Researcher: The target is a DUF2283 domain-containing protein from unclassified Candidatus Micrarchaeota.

Target sequence: MNRMQYDEDSDSLYVTISAKPAYLTAEISPRIGVDVTAEGRPVGVEILEASKVVSDLLQRKVERSEVKRLLCRINEDDAIYLNFTLGSEHAALALPKAYKSPIL

Starting minibinder: VSSLEERVEVVKEILRRHFPQVDDIVLEAEEEDSGVIMVKFKLKDDDDAPVGPRQRMSRESAEDDDAVYSFARRAINRARREAKAEQ

Predicted complex (target, then binder):
Amino acid sequence: MNRMQYDEDSDSLYVTISAKPAYLTAEISPRIGVDVTAEGRPVGVEILEASKVVSDLLQRKVERSEVKRLLCRINEDDAIYLNFTLGSEHAALALPKAYKSPIL
Amino acid sequence: VSSLEERVEVVKEILRRHFPQVDDIVLEAEEEDSGVIMVKFKLKDDDDAPVGPRQRMSRESAEDDDAVYSFARRAINRARREAKAEQ
């Protein structure tokens, strides 16, 4: 199953965590929204202006054409980690395993 | 303090400005008892089919152009993903 979907035209990146339907979106920053179940468990992450977000994570300018080649692996430990790889470069985004209260 | 109708028109104007290429999705907004604006997107050519789940927007967010843009982009993206999944 492809966990990552990137739309170059809108520069929007979606990473699927689980197949459960989303109840609400929790906005953790202006460009990063986390889709959660009614119980507050993440099911997906949407990153807007993904080329800018990845540029910040890698500390260099990353073009949309490069974001198309981005890979993402997900692992769960003390948090849910989105591990991004672009060639030999690596970065991670960490999310809570559960949100206590859905954002209203 | 703007009325609900005025806030809905502001949201619609912002959406039209930022998403002129999305003619198949229309915005419906209504205020809940809590004072939260609920926003729905529907496909123009299928008035009976929901585009995606309802999303909640605070009154403060409805007056913030960046927040409205982000909210609308996520809703449209979700609706398009759900449409693909049904095929």
């Amino acid at each position: 199953m492809n966990r990552m979907q990137y739309d170059e035209d809108s520069d929007s990146l979606y990473v699927t965590i689980s197949a459960k339907p989303a109840y609400l979106t929790a906005e953790i920053s202006p460009r990063i929204g986390v889709d959660v179940t009614a119980e507050g468990r993440p099911v997906g992450v949407e990153i807007l202006e993904a080329s800018k977000v990845v540029s910040d994570l890698l500390q260099r300018k990353v073009e949309r054409s490069e974001v198309k080649r981005l890979l993402c692996r997900i692992n769960e430990d003390d948090a849910i980690y989105l591990n991004f790889t672009l060639g030999s470069e690596h970065a991670a985004l960490a999310l809570p395993k559960a949100y206590k209260s859905p954002i209203l | 303090v703007s009325s609900l109708e005025e806030r809905v028109e502001v949201v619609k104007e912002i959406l039209r400005r930022h998403f002129p290429q999305v003619d198949d999705i229309v915005l419906e907004a209504e205020e809940e008892d809590s004072g939260v604006i609920m926003v729905k997107f529907k496909l123009k050519d299928d008035d009976d089919a929901p585009v995606g789940p309802r999303q909640r927007m605070s009154r403060e967010s409805a007056e913030d152009d960046d927040a409205v843009y982000s909210f609308a982009r996520r809703a449209i993206n979700r609706a398009r993903r759900e449409a693909k999944a049904e095929q």

All structures and binding outcomes here are computational predictions, not measurements.

The first design is S58T+S70L. Binder S58, on strand 3, has no stable target contact, while S70, on helix 3, hydrogen-bonds to the backbone of target P30. Does it still hold onto the target as well as before?

Modeller: Yes, it is predicted to hold even better, and becomes the incumbent on which we build. L70 packs against target P30, R31, L48 and E49, and binder R56 gains contact with target I103. Leucine probably covers this partly nonpolar patch better than serine, though its effect isn't separated from S58T.

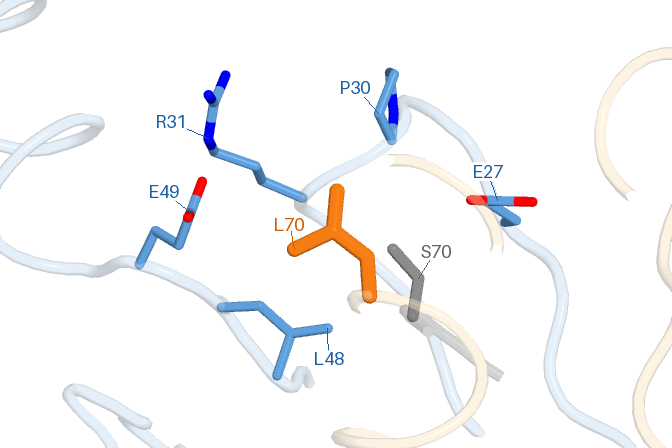
S70L beside target E27, P30, R31, L48 and E49, with the old side chain gray, the new one orange and target residues blue. These views use one predicted model apiece and draw its polar contacts as dashes; the text goes by what most predictions agree on, which may be fewer bonds.

Researcher: N77K+R81L changes helix 3. N77 hydrogen-bonds to target S12 and E46; R81 rests against target Y14 and forms salt bridges with D35 and E46. Should we expect it to keep, gain or lose binding?

Modeller: It is likely to lose a great deal, and no reliable pose emerges. Leucine cannot pair with those acids, and lysine may not reproduce asparagine's hydrogen bonds. Either could be responsible.

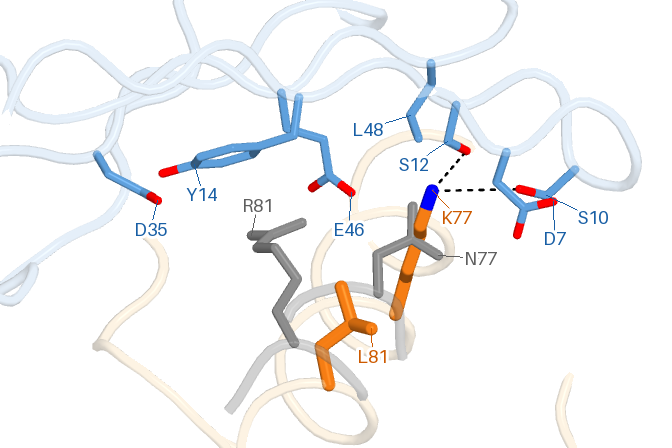
N77K+R81L near target S12, Y14, D35 and E46.

Researcher: In P53D+L70V, the old proline touches target Y23, and the leucine covers target P30, R31, L48 and E49. Is this an improvement over the incumbent?

Modeller: No, predicted binding is on par, so neither substitution stays. D53 loses the tyrosine contact and V70 reaches only target L48. A new salt bridge between binder D66 and target R31 may offset the reduced packing.

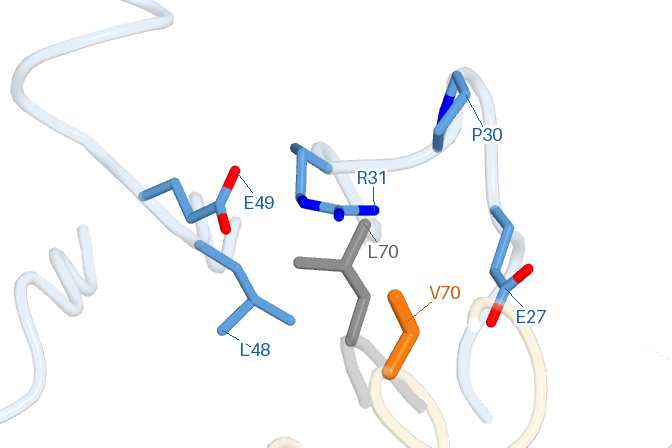
L70V with target E27, P30, R31, L48 and E49.

Researcher: Binder R54 grazes target Y23 and L24. Binder R74 pairs with target E27, hydrogen-bonds to the P30 backbone and touches L48, while binder R81 bridges target D35 and E46. Should I worry that R54Y+R74Y+R81W might wreck binding?

Modeller: Yes, binding is predicted to worsen sharply, with no dependable placement of the binder. Aromatic rings offer bulk but no positive charge, which probably leaves the target's acids without partners.

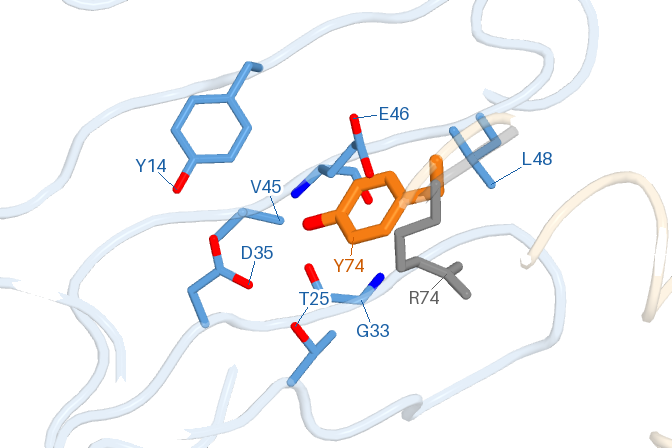
R74Y, overlaid on the earlier design's pose, near target T25, G33, D35, E46 and L48.

Researcher: Binder F71, on helix 3, makes no lasting target contact. After F71N, does the binder bind more or less avidly?

Modeller: Apparently neither; modelled binding looks unchanged, so the incumbent stands. N71 hydrogen-bonds to target E27, and binder R56 pairs its backbone with target T25 and E27, while binder R73 leaves target S10. The new hydrogen bonds may only repay the cost of taking polar groups out of water.

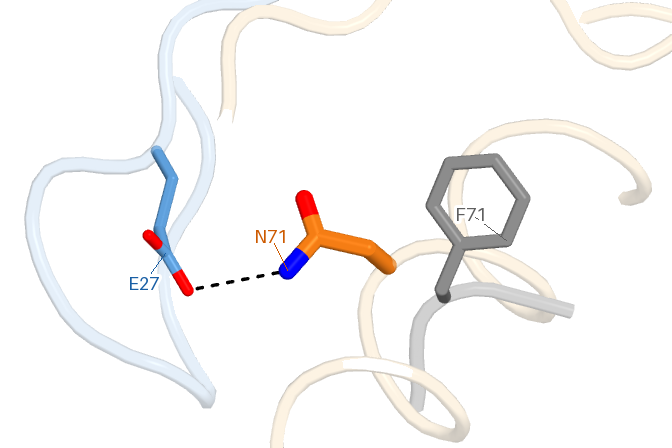
F71N beside target E27.

Researcher: R73A+R81I replaces an arginine that touches target S10 and the one spanning target Y14, D35 and E46. Does this design hold on as well as before?

Modeller: No, it is predicted to hold far less well, and its pose is uncertain. Isoleucine cannot make R81's salt bridges, a plausible cause, although shortening R73 could contribute.

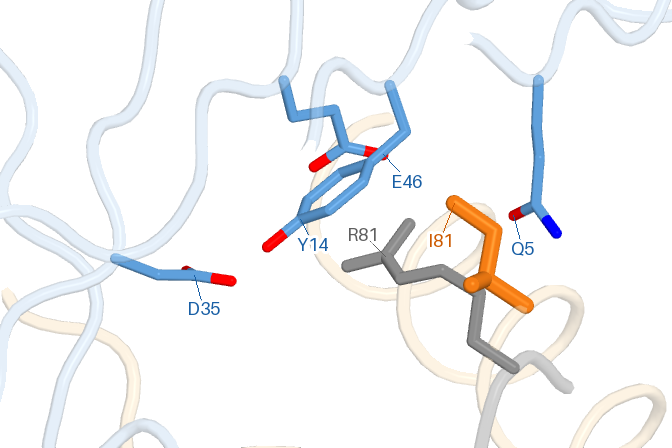
R81I with target Q5, Y14, D35 and E46.

Researcher: Binder R56 lies against target I103, and binder R74 engages target E27, P30 and L48. Is R56K+R74L expected to keep, gain or lose binding?

Modeller: It is likely to lose binding, and there is no trustworthy pose to inspect. Lysine preserves the charge at 56, whereas leucine removes the partner of target E27 without supplying another. That suggests a cause but doesn't clear R56K.

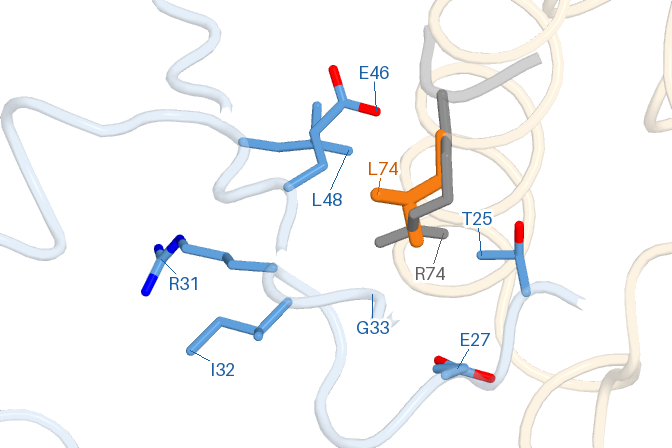
R74L near target E27, R31, I32, G33 and L48.

Researcher: R54D+Q55M+Y69F alters light contacts: R54 with target Y23 and L24, Q55 with target T25, and Y69 with target E49. Does it improve on the incumbent?

Modeller: No, its computed binding is level, and it isn't adopted. D54 and M55 still only skim the target's Y23 to T25 stretch, and F69 has no persistent contact. These side chains seem peripheral, since even a charge reversal is tolerated.

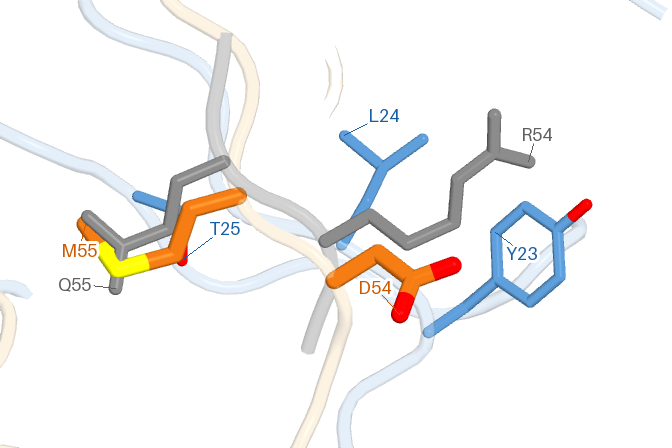
R54D+Q55M alongside target Y23, L24 and T25.

Researcher: R54Y+R81L replaces the arginine brushing target Y23 and L24 and the one pairing with target D35 and E46. I'm worried it might damage binding. Should I be?

Modeller: Yes, predicted binding falls steeply, and no convincing complex forms. Position 54 has already tolerated a very different side chain, so suspicion falls mainly on losing R81's salt bridges.

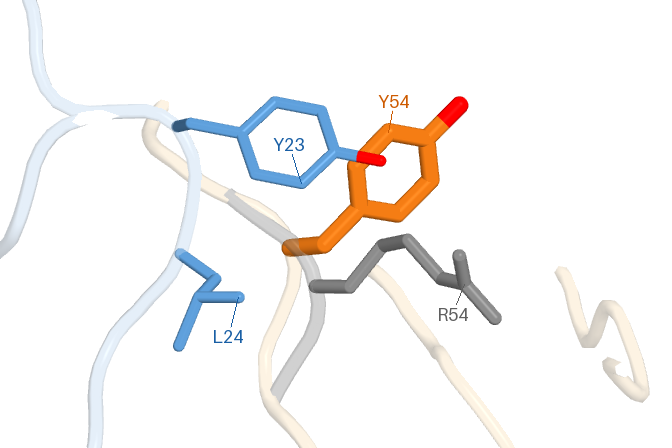
R54Y beside target Y23 and L24.

Researcher: Binder R73 touches target S10, and binder R81 meets target Y14, D35 and E46. After R73A+R81H, is binding more or less avid?

Modeller: Much less avid, the prediction suggests, with the pose unresolved. Histidine is shorter than arginine and mostly uncharged at neutral pH, so it probably cannot bridge those acids. The share due to R73A remains unknown.

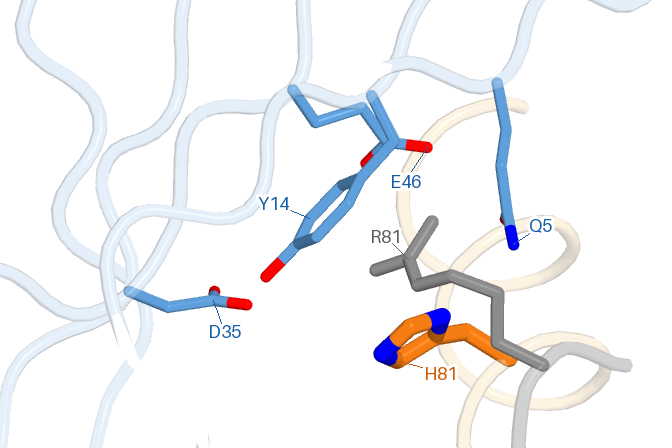
R81H with target Q5, Y14, D35 and E46.

Researcher: R54H+R81K changes the arginine skimming target Y23 and L24, and puts lysine where arginine meets target Y14, D35 and E46. Does it still hold as well?

Modeller: No, it is predicted to hold less well. H54 packs against target Y23 and makes backbone hydrogen bonds with Y23 and T25, but K81 loses the salt bridges and only grazes target Y14. Charge alone seems insufficient at 81; arginine's reach and broad guanidinium group probably matter.

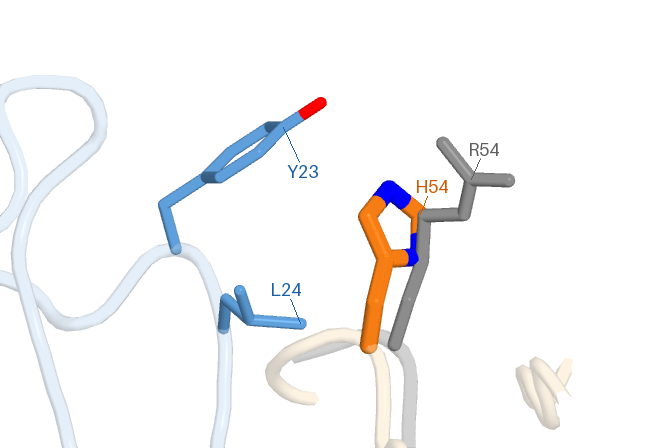
R54H beside target Y23 and L24.

Researcher: In L70V+R74M, the old leucine covers target P30, R31, L48 and E49, and the arginine engages target E27, P30 and L48. Is binding expected to hold, rise or fall?

Modeller: It is expected to fall, and the binder cannot be placed reliably. L70V was tolerated alongside P53D, so leaving target E27 without a replacement partner is the likelier problem, perhaps compounded by valine's smaller surface.

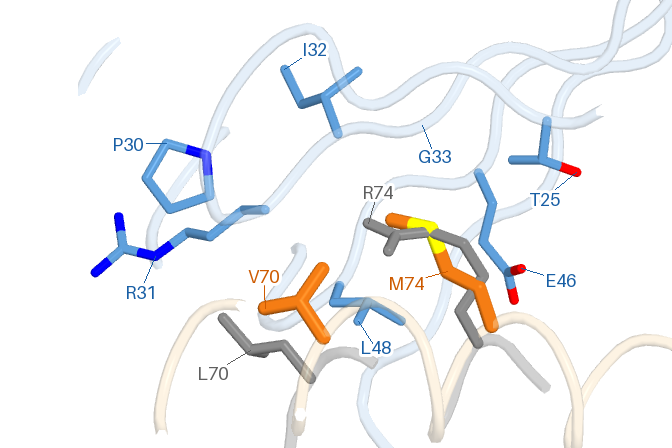
L70V+R74M near target P30, R31, I32, G33 and L48.

Researcher: Binder E30, on strand 1, has no regular contact with the target. Is E30D an improvement?

Modeller: No, it is predicted to be on par, and E30 stays. D30 also sits off the interface, though binder R54 now leans on target L24. Shortening a side chain there while keeping its charge probably changes little.

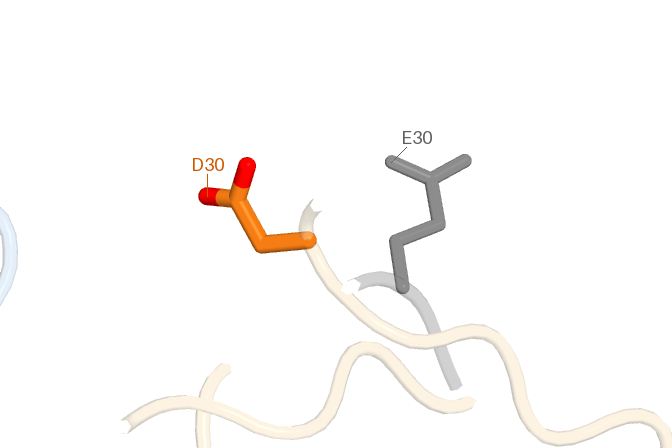
E30D, with the old binder overlaid on the new pose and no target residue close enough to show.

Researcher: Binder M38, on strand 2, has no stable contact; R54 grazes target Y23 and L24; and N77 hydrogen-bonds to target S12 and E46. Should I worry about M38W+R54H+N77L?

Modeller: Yes, binding is predicted to worsen greatly, with no credible pose. Leucine cannot supply asparagine's side-chain hydrogen bonds, and a bulky tryptophan might disturb the binder's fold. This design cannot distinguish those explanations.

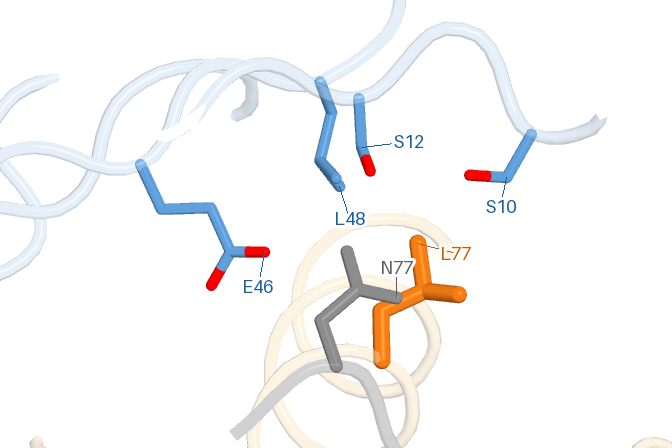
N77L among target S10, S12, E46 and L48.

Researcher: Binder P53 touches target Y23, while R78, on helix 3, hydrogen-bonds to target T25 and forms a salt bridge with D35. After P53V+R78A, does it bind more or less avidly?

Modeller: More avidly, by prediction, making this the new incumbent. V53 has no lasting contact and A78 only brushes target T25. However, binder R54 now packs against target Y23 and L24, and binder R56 pairs its backbone with target T25. Removing the proline or the long arginine may let the strands settle together, though similar pairing has appeared before without a gain.

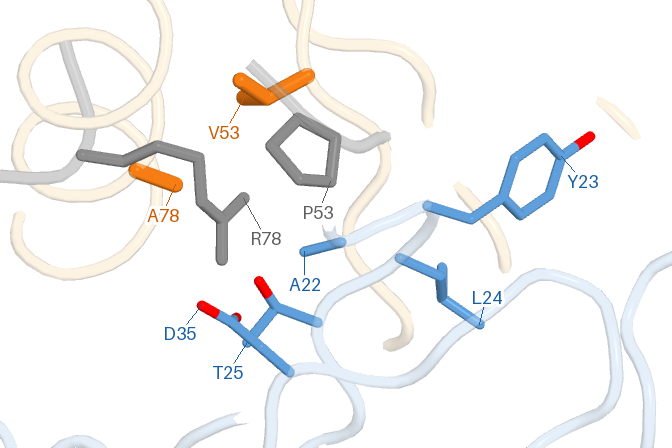
P53V+R78A with target A22, Y23, L24, T25 and D35.

Researcher: In this incumbent, F71 still lacks a stable target contact. Does F71N now hold on as well as before?

Modeller: Yes, just as well in the prediction, so F71 remains. N71 hydrogen-bonds to target E27, while binder R74 gives up its salt bridge to that glutamate and packs against target G33. Binder Q55 and T58 also lose contacts. Target E27 appears to trade one partner for another.

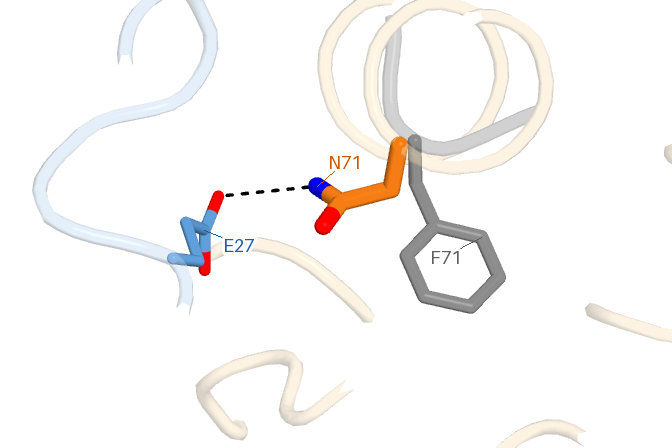
F71N next to target E27.

Researcher: Binder H18, on helix 1, doesn't consistently touch the target. Is H18R expected to keep, gain or lose binding?

Modeller: It is likely to keep it, and isn't carried forward. R18 makes no stable contact either, so the added charge presumably finds no partner on the target.

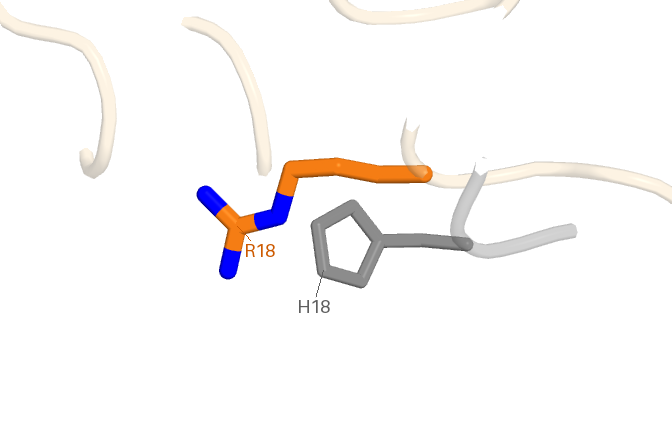
H18R, with no target residue near enough to draw.

Researcher: Binder G35, on strand 2, also lacks a stable target contact. Is G35I an improvement over the incumbent?

Modeller: Yes, a large predicted improvement, and it becomes the incumbent. I35 has no persistent target contact, so the contacts don't explain the gain. Isoleucine favors strands whereas glycine is very flexible, so it might steady the binder's fold, but that is conjecture.

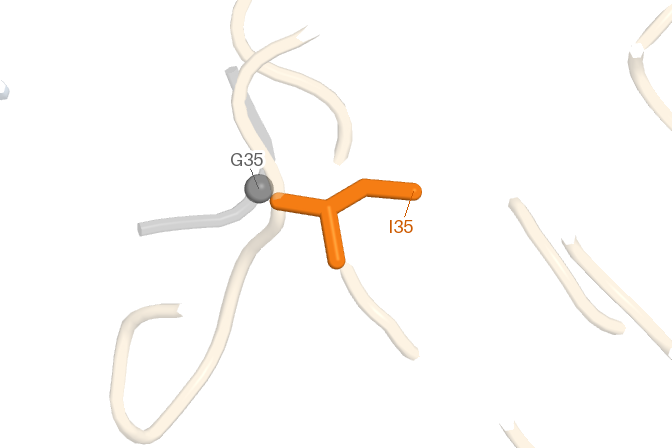
G35I, with no target residue near enough to draw.

Researcher: Binder D47, in a loop, and F71 have no stable contacts. Binder R74 lies against target T25 and E27, forms a salt bridge with E27 and hydrogen-bonds to the P30 backbone. Should I fear for binding with D47P+F71N+R74M?

Modeller: No, it is predicted to enhance binding, and all these substitutions are kept. N71 hydrogen-bonds to target E27, M74 packs against target R31, I32, G33 and L48, and P47 stays off the interface. Some contacts lapse, including binder L70 with target E49. Asparagine may satisfy the glutamate, freeing position 74 for nonpolar packing. That would fit the loss with L70V+R74M, although D47P and the intervening substitutions could also matter.

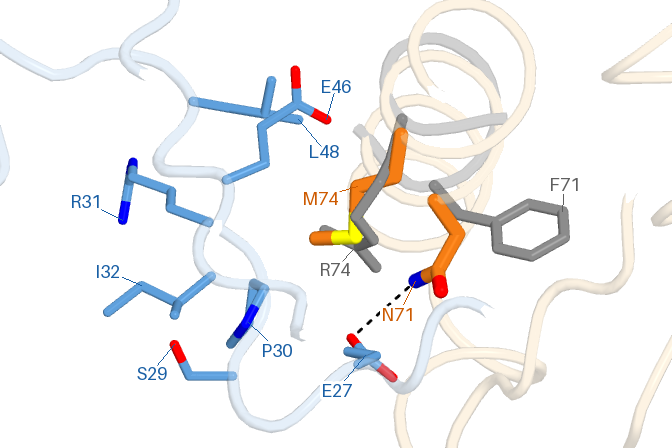
F71N+R74M near target E27, P30, R31, I32 and L48.

Researcher: Which design is best overall?

Modeller: That last one, carrying G35I+D47P+P53V+S58T+S70L+F71N+R74M+R78A. It is predicted to bind far better than the start, with a confidently modelled interface.

Its sequence: VSSLEERVEVVKEILRRHFPQVDDIVLEAEEEDSIVIMVKFKLKDDPDAPVGVRQRMTRESAEDDDAVYLNARMAINAARREAKAEQ

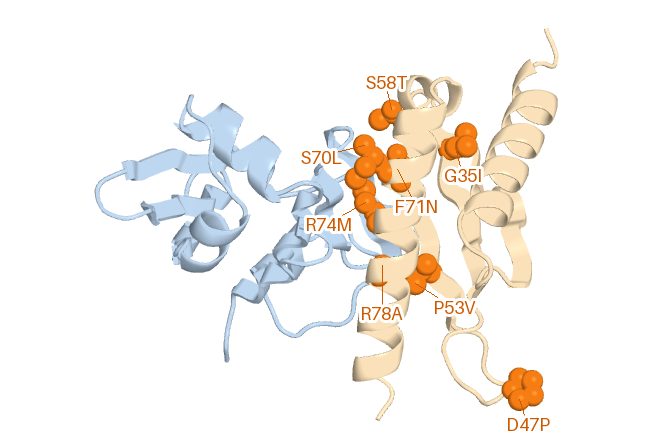
The whole final complex, with the target pale blue, the binder pale orange and side chains that differ from the start as orange spheres.

Researcher: What does this target want from a binder?

Modeller: The predictions favor a paired strand and an adjoining helix. On binder strand 3, R54 and R56 make backbone hydrogen bonds along target T25 to E27, with packing against target Y23, L24 and A26. The side chains at 54 and 55 appear fairly forgiving.

On helix 3, they favor arginine at 81 for target Y14, D35 and E46, and asparagine at 77 for hydrogen bonding to target E46. Nonpolar side chains suit the patch around target P30 to G33 and L48: leucine at 70, and methionine at 74 when a polar residue such as N71 serves target E27. Alanine suffices at 78, at least alongside V53. Away from the interface, isoleucine at binder 35 is strongly favored over glycine.

Avoid replacing R81, even with lysine, replacing N77 with leucine or lysine, or removing R74 without giving target E27 another partner. Each warning is inferred from designs with several substitutions, but every design making those changes has weaker predicted binding.